# Substitutions in a minibinder against Antitoxin

The target is Antitoxin.

Target sequence: MQVTSVSDARAGLSRIIGSFRDGSDEPVIIGSHRRPQAVLLPYDRFLALTEAGPAKIGLDRLRAQRALIERLAALSHLGDVQVYGSIARGDQTELSDVDLLVTPQTDATLFDVAQFEIDMEALLGVPVSVVSAAALNPEHDATILREAVRL

Starting binder sequence: SEELDEYLEYLGRIVARFAKNPKSPINSFFTEKDIEQYEKFVKKLQELLAKEEKTKEDLEEIADTFDELSELFEKYGLNLEFDREELERLIN

Folding the sequences together gives this model.
């Protein structure tokens, strides 16, 4: 929910590592409120990310990263992350964008949606487009609503 | 100041996302006229934010253009939440 400051991360590093050893999968995000800069992950989660590679992003790859994706969304006051477009249909290529649908939480802004897009492009290494459910027009966007699937 | 530069860089990253695709999920309610206004405001912000040296007039124009964008989104119940007071404080 919150970004951890550098000072707090330094002070709590042994505790954070201990929590990973005890089975926590929750990433610790380090930086400032508007500028996440680093992430602490359990080492086996890091190996899983590097094993996947960036060649083609499918639904299974996104679901393997669900915990991190939902954490990044929550930092931007967004929830209910869903996938639509080619990945939801199963016809994605190596050139496909990742199309995400999110639900804004209290006080979410369009700046938050833009920030989550930035975070997801950094995470996945491919273009990402994020739709807020608040910005969907059911008359024009029925296809998005029909094909969207939860992570 | 260094703080002002960081805030302007942040605004630049945000505006770059707005510019990515006018059919972007942010504005599915927009009419064709709204899209023209949106694209005009975003392009103007990109140009202003890209200037190496920004005058006080440039910074005011950035704030005014974000306010115009906020009004456009608010018409459809969408919150842009540009904090004009924060920018003005950093200019001081």
């Amino acid at each position: 929910m919150q970004v951890t400051s550098v000072s707090d991360a330094r002070a709590g590093l042994s505790r954070i590592i201990g929590s990973f050893r005890d089975g926590s999968d929750e990433p610790v995000i380090i930086g400032s409120h508007r500028r996440p800069q680093a992430v602490l992950l359990p080492y086996d989660r890091f190996l899983a990310l590097t094993e996947a590679g960036p060649a083609k992003i499918g639904l299974d790859r996104l679901r393997a990263q669900r915990a991190l994706i939902e954490r990044l969304a929550a930092l931007s006051h967004l929830g209910d992350v869903q996938v639509y477009g080619s990945i939801a249909r199963g016809d994605q290529t190596e050139l496909s964008d990742v199309d995400l649908l999110v639900t804004p939480q209290t006080d979410a802004t369009l700046f938050d949606v833009a920030q989550f897009e930035i975070d997801m492009e950094a995470l996945l290494g491919v273009p990402v487009s994020v739709v807020s459910a608040a910005a969907l027009n059911p008359e024009h966007d029925a296809t998005i609503l029909r094909e969207a699937v939860r992570l | 100041s260094e703080e002002l530069d960081e805030y302007l860089e942040y605004l630049g990253r945000i505006v770059a996302r707005f510019a990515k695709n006018p059919k972007s999920p942010i504005n599915s309610f927009f009419t064709e006229k709204d899209i023209e206004q949106y694209e005009k405001f975003v392009k103007k912000l990109q140009e202003l934010l890209a200037k190496e040296e920004k005058t006080k007039e440039d910074l005011e124009e950035i704030a005014d253009t974000f306010d115009e964008l906020s009004e456009l989104f608010e018409k459809y119940g969408l919150n842009l939440e540009f904090d004009r007071e924060e920018l003005e404080r950093l200019i001081n």

All structures and binding outcomes here are computed predictions, with no affinity measurements behind them.

## Helix 1 and the contacts around target T109 and F111

Step 1 makes R13→Y in helix 1 of the starting binder, the initial reference. The arginine lies near target R35, another positive charge. The variant scores far below the reference, and the model cannot place it reliably on the target. Removing a repulsion might be expected to help, so the bulky ring may be at fault, but there are no dependable contacts to confirm this.

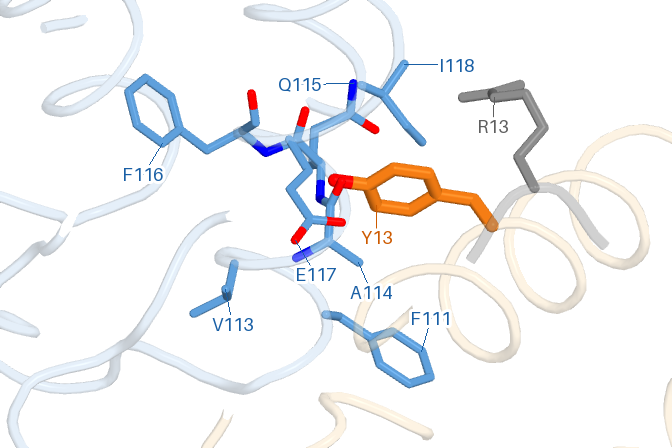
R13→Y laid onto the reference pose near target F111, A114 and I118, with the old side chain gray, the new one orange and target residues blue. Each close-up shows one of several predicted models, with close polar atoms joined by dashes; the description keeps to bonds found in a majority of the models.

Step 2 introduces E81→P in the binder loop after helix 3, where the glutamate rests against target T109. The predicted loss is large. No well-defined binding arrangement emerges. Proline restricts the backbone and may distort the nearby stretch where binder N79 forms a main-chain hydrogen bond with target L110.

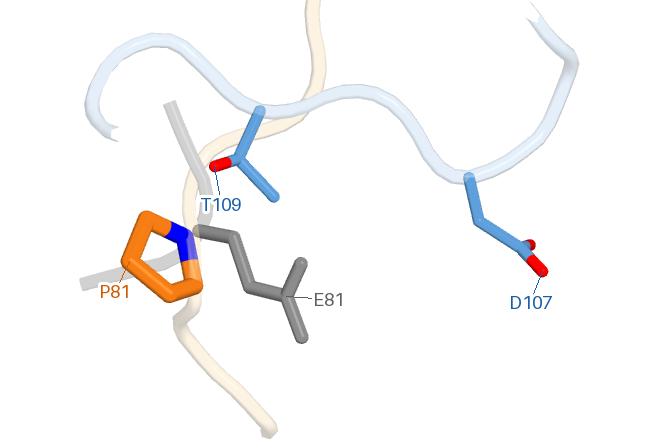
E81→P beside target D107 and T109.

In step 3, R17→H replaces a helix 1 arginine that lies across target A114, E117 and I118, forms salt bridges with E117 and E121, and hydrogen-bonds to the V128 backbone. Predicted binding is about unchanged. Histidine keeps the packing and bonds to E117, while binder N79 loses its packing against target T109. The salt bridges disappear, which suggests that they bring little net benefit.

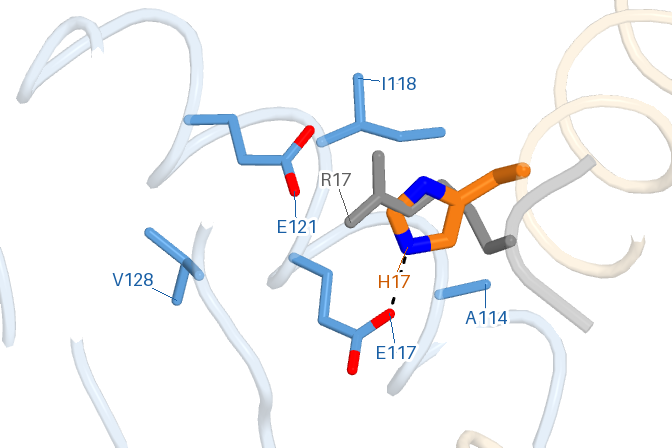
R17→H with target A114, E117, I118, E121 and V128.

Step 4 tests F66→E in binder helix 3, whose phenylalanine meets target F111. By the model, the variant is less likely to bind. Its placement on the target is uncertain. A carboxylate probably fits poorly among the hydrophobic side chains surrounding F111, where it would shed water without gaining a charged partner.

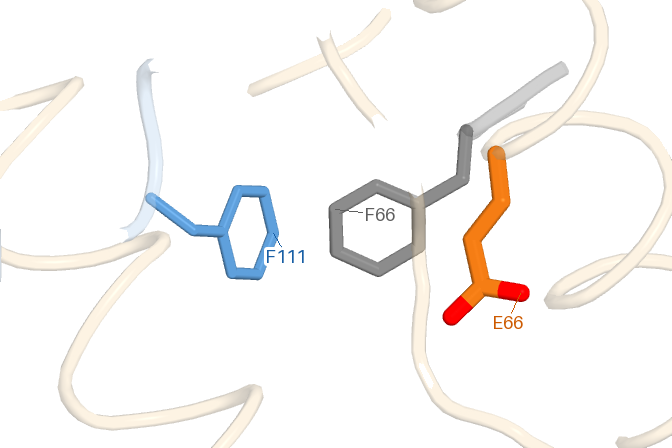
F66→E next to target F111.

Step 5 makes R17→Q, again replacing the arginine that spans target A114 and I118 and pairs with E117 and E121. The variant scores far above the reference and takes its place. Glutamine preserves the packing on A114, E117 and I118 and hydrogen-bonds to E117, while binder N21 gains contact with target S129. A slim, neutral side chain may let the adjoining loop settle closer. Histidine makes similar direct contacts, however, so those alone do not explain the gain.

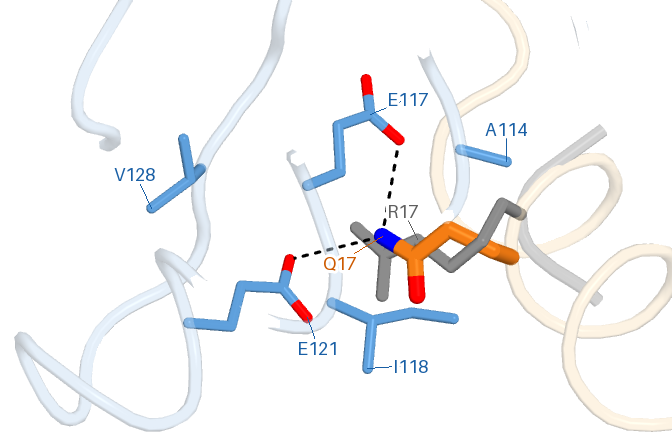
R17→Q among target A114, E117, I118, E121 and V128.

## The loop after helix 1 and its flanking helices

With Q17 carried forward, step 6 introduces N27→M at a binder loop position touching target A135. This design is predicted to bind much more weakly. Methionine finds no stable partner, and contacts are lost between binder N21 and target S129 and between binder L78 and target A134. The short, polar asparagine may support a loop shape that methionine cannot maintain.

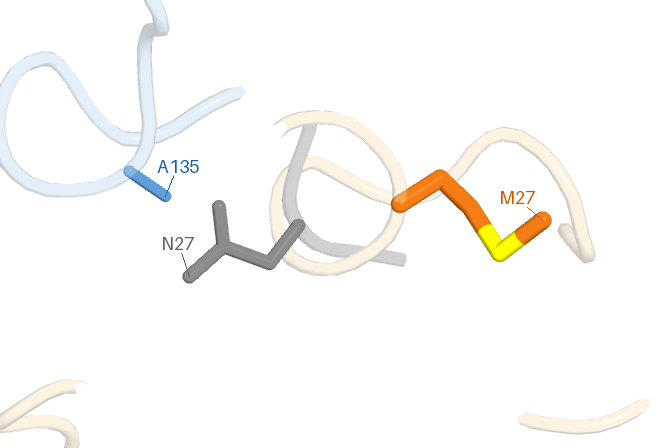
N27→M near target A135.

Step 7 makes N21→D in the same loop. The asparagine hydrogen-bonds to target E117 and the V128 backbone and leans on S129. The variant scores level with the reference and is not retained. Aspartate touches E117 and S129 and bonds to the latter, but puts its negative charge near that of E117; binder L78 also leaves target A134. The new bond may offset the repulsion and the lost amide bonds.

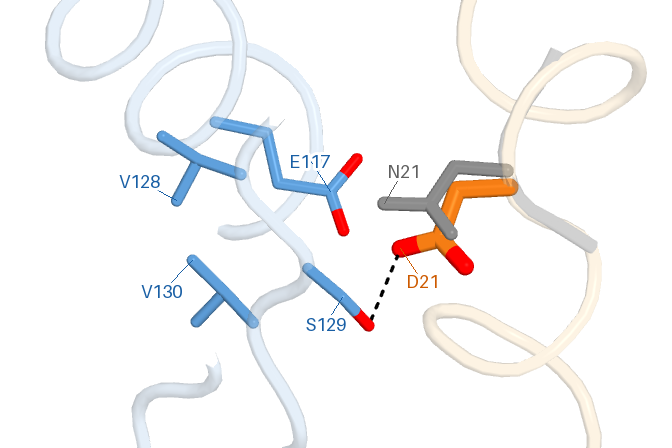
N21→D with target E117, V128, S129 and V130.

In step 8, Q17→Y replaces the binder glutamine that contacts target A114, E117 and I118 and bonds to E117. A large predicted loss follows. Tyrosine keeps only the packing against A114 and E117. Binder N21 loses its hold on target E117, V128 and S129, although binder F29 gains target A135. The ring plausibly takes up too much room and displaces the start of the loop.

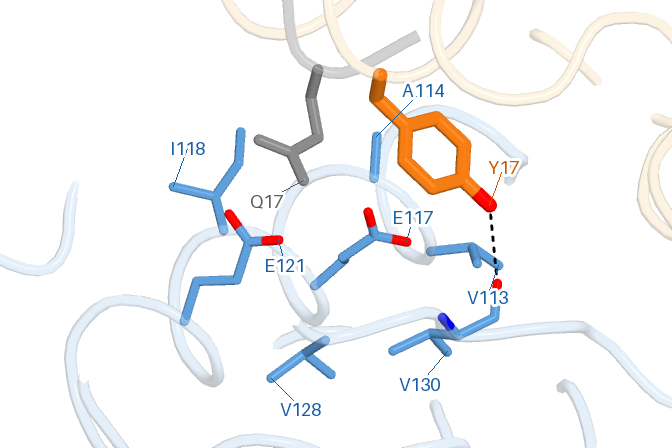
Q17→Y amid target A114, E117, I118, E121 and V128.

Step 9 places Q37→K in binder helix 2, at a site with no persistent target contact. The variant scores below the reference. Lysine also stays clear of the target, and binder L78 loses contact with target A134. The effect is presumably indirect, and the contacts do not reveal its cause.

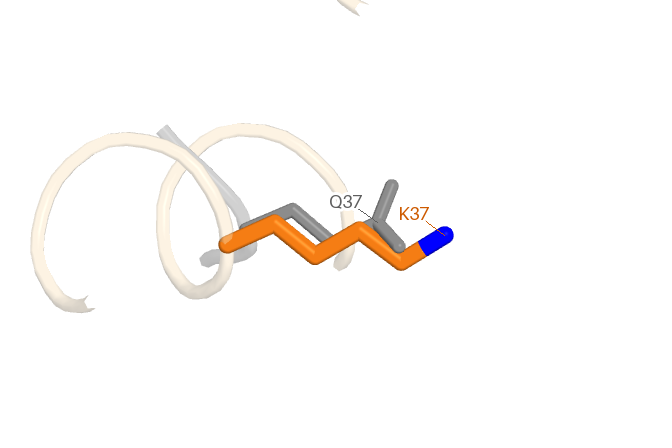
Q37→K, with no target residue close enough to be drawn.

Step 10 makes P25→F in the loop after binder helix 1, where the proline has no regular partner on the target. The variant is predicted to bind more tightly and becomes the reference. Phenylalanine reaches target V113 and A114, and binder N27 gains a hydrogen bond to the target A135 backbone. Covering this hydrophobic patch probably outweighs the packing lost between binder L11 and F18 and target F111, and between binder L78 and target A134. Release of the proline's backbone constraint may also contribute.

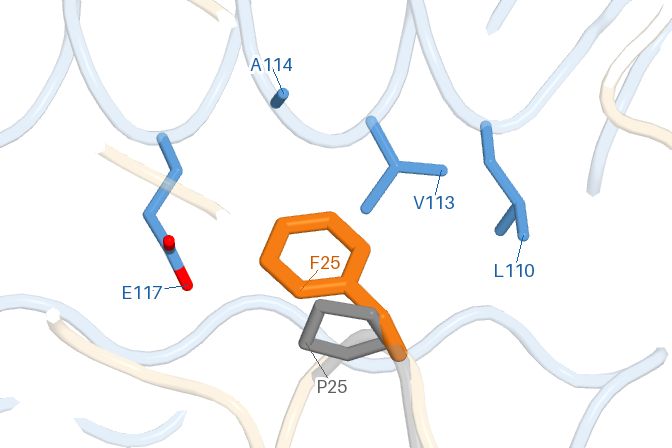
P25→F with target L110, V113, A114 and E117.

Step 11 adds S28→H to the R17→Q/P25→F reference, changing a loop serine that sits against target H140. The prediction hardly moves, and serine stays. Histidine touches the same target residue, so its extra bulk appears to add nothing useful.

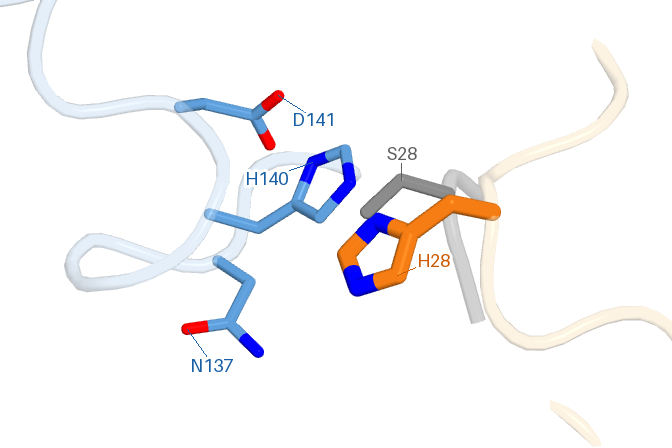
S28→H beside target N137, H140 and D141.

## Helix 3 and the following loop

In step 12, F66→M replaces the binder ring that contacts target F111. The variant is about as likely to bind, by the model, and is not kept. Methionine still meets F111, as binder Y10 and L11 now do, and binder E81 touches target T109. Binder Q17 meanwhile loses packing on target E117 and a bond to E121. Set beside the glutamate variant, this suggests that position 66 needs hydrophobic character more than aromaticity.

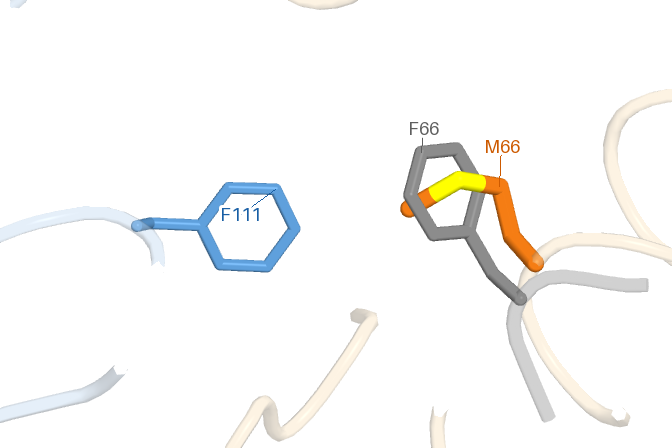
F66→M next to target F111.

Step 13 introduces E81→G, removing a binder loop side chain that only grazes target T109 and F111 in this reference. The result is a predicted gain, and the substitution is carried forward. Glycine has equally little direct contact, but binder Y10, L11 and F18 all gain packing against F111. Binder N27 loses its bond to the target A135 backbone, and binder N79 loses its bond to the target A108 backbone and its contact with T109. Given the loss with proline, backbone freedom may help the binder close around F111.

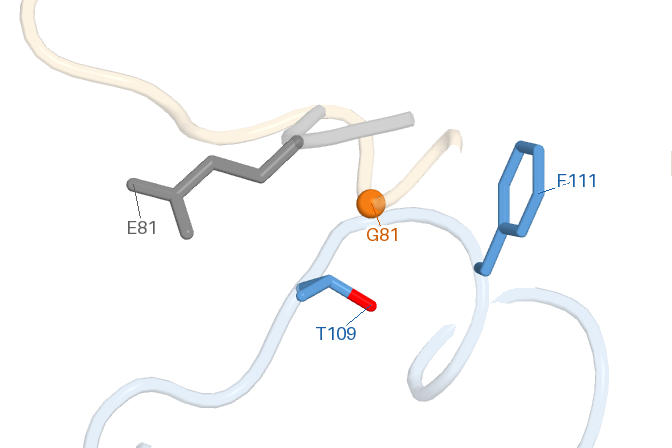
E81→G near target T109 and F111.

## Contacts around target E117 and I118

Step 14 makes Q17→W. The binder glutamine now lies against target A114, E117 and I118 and hydrogen-bonds to E117 and E121. The model rates the variant far less likely to bind. Tryptophan touches all of these residues and keeps the E117 bond, and binder F25 gains target L110. However, binder N21 loses its bonds to target E117 and S129, and binder F29 leaves target L136. As with tyrosine, a large ring seems to disturb the neighboring loop.

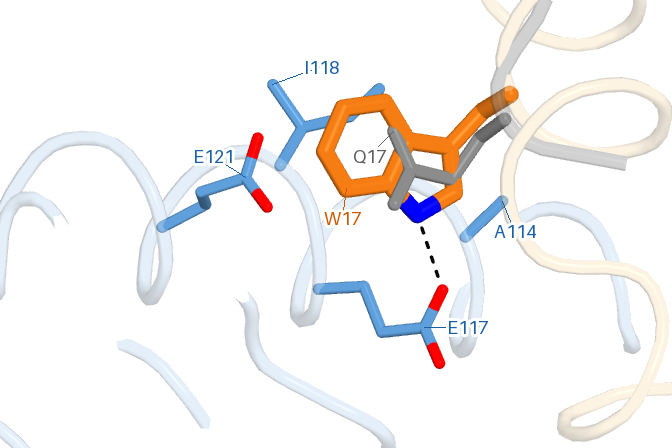
Q17→W with target A114, E117, I118 and E121.

Step 15 applies N21→D to the current reference, whose asparagine bonds to target E117, S129 and the V128 backbone. There is no clear predicted gain or loss, so asparagine remains. Aspartate keeps the S129 bond and rests against S129 and the like-charged E117, while binder Q17 loses its packing on E117. Either short polar side chain appears acceptable here.

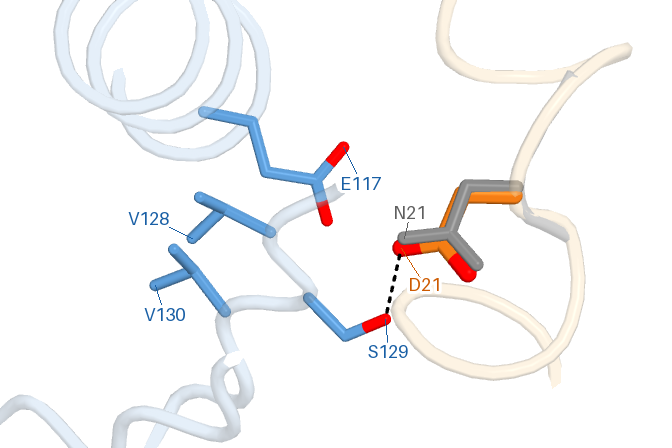
N21→D beside target E117, V128, S129 and V130.

In step 16, R13→Q removes the binder helix 1 charge near target R35. The variant scores about the same as the reference and is not adopted. Glutamine only brushes target I118, and binder F29 loses target L136. The repulsion thus seems minor, and the loss with tyrosine more likely reflects its ring than the missing charge.

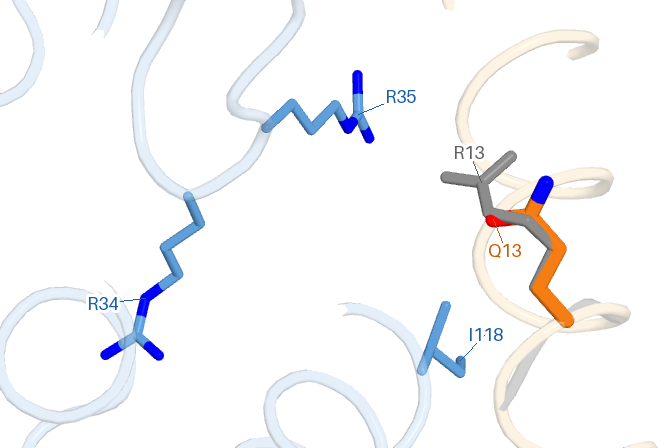
R13→Q with target R34, R35 and I118.

## The loop facing target L110

Step 17 tests L80→T in the loop after binder helix 3. The leucine packs against target L110 and F111 and makes main-chain hydrogen bonds with both. Predicted affinity is essentially unchanged, and leucine is kept. Threonine gives up the L110 packing but preserves the F111 contact and the backbone bonds, which probably matter more here than side-chain size.

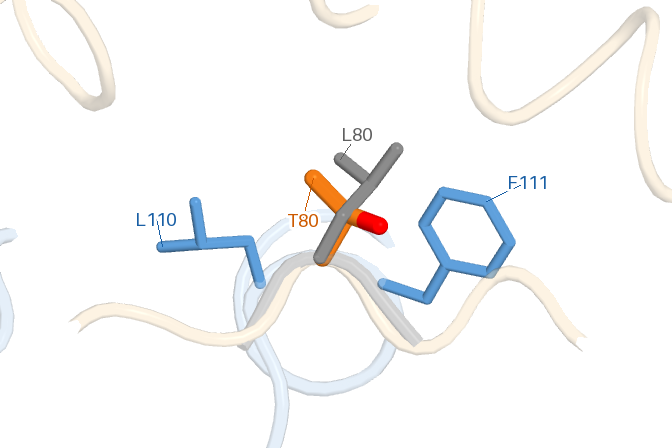
L80→T beside target L110 and F111.

Step 18 makes L78→Q in the same loop, where leucine contacts target A134 and A135. The variant scores on a par with the reference, which stands. Glutamine only skims target L110 and A135. Elsewhere, binder S28 trades packing on target H140 for a backbone bond with A135, binder N21 gains packing on target E117, and binder F29 leaves target L136. These shifts may roughly cancel.

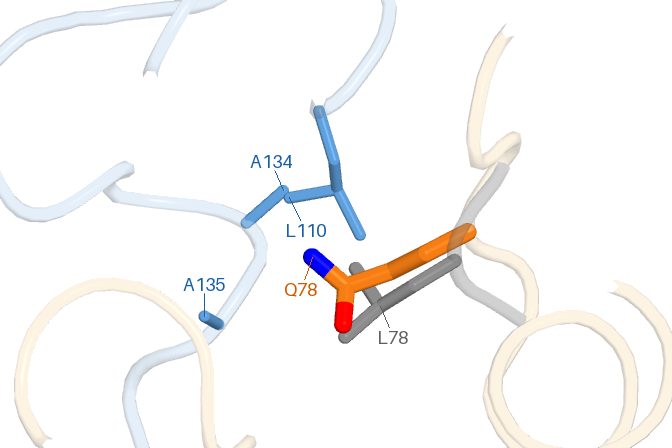
L78→Q near target L110, A134 and A135.

## The interface as a whole

The best design in the series is that of step 13, R17→Q/P25→F/E81→G. It scores far above the starting binder, and its interface is predicted with confidence.

Final binder sequence: SEELDEYLEYLGRIVAQFAKNPKSFINSFFTEKDIEQYEKFVKKLQELLAKEEKTKEDLEEIADTFDELSELFEKYGLNLGFDREELERLIN

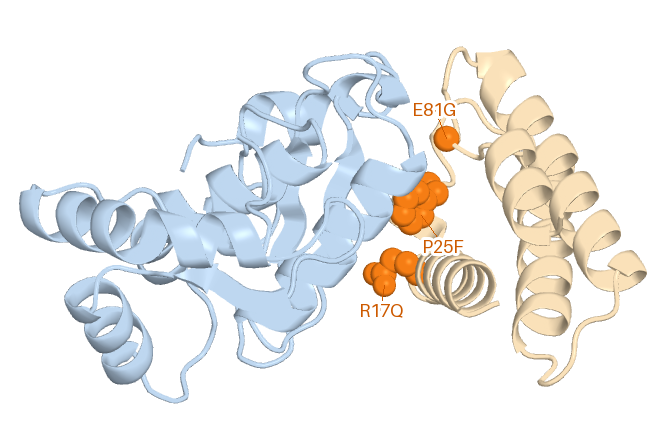
The whole final complex, with the target pale blue, the binder pale orange and the side chains that differ from the start as orange spheres.

The predictions favor a hydrophobic enclosure for target F111, formed by binder Y10, L11, I14, F18, F66, L80 and F82, with binder F73 and L80 covering target L110. Position 66 accepts phenylalanine or methionine, and a phenylalanine at binder position 25 extends the cover to target V113 and A114. Binder residues 79 and 80 hold the target backbone at L110 and F111, and a flexible glycine is preferred next to them at 81.

Near target E117 and E121, the model prefers glutamine at binder position 17 over arginine or any ring tried, and accepts asparagine or aspartate at 21. Binder K20 and K23 form salt bridges to target E121 and to D97 and D99, respectively, though their contribution is untested. The predictions argue against large aromatics at binder position 17, tyrosine at 13, glutamate at 66, proline at 81, methionine in place of N27 and, for unclear reasons, lysine at 37.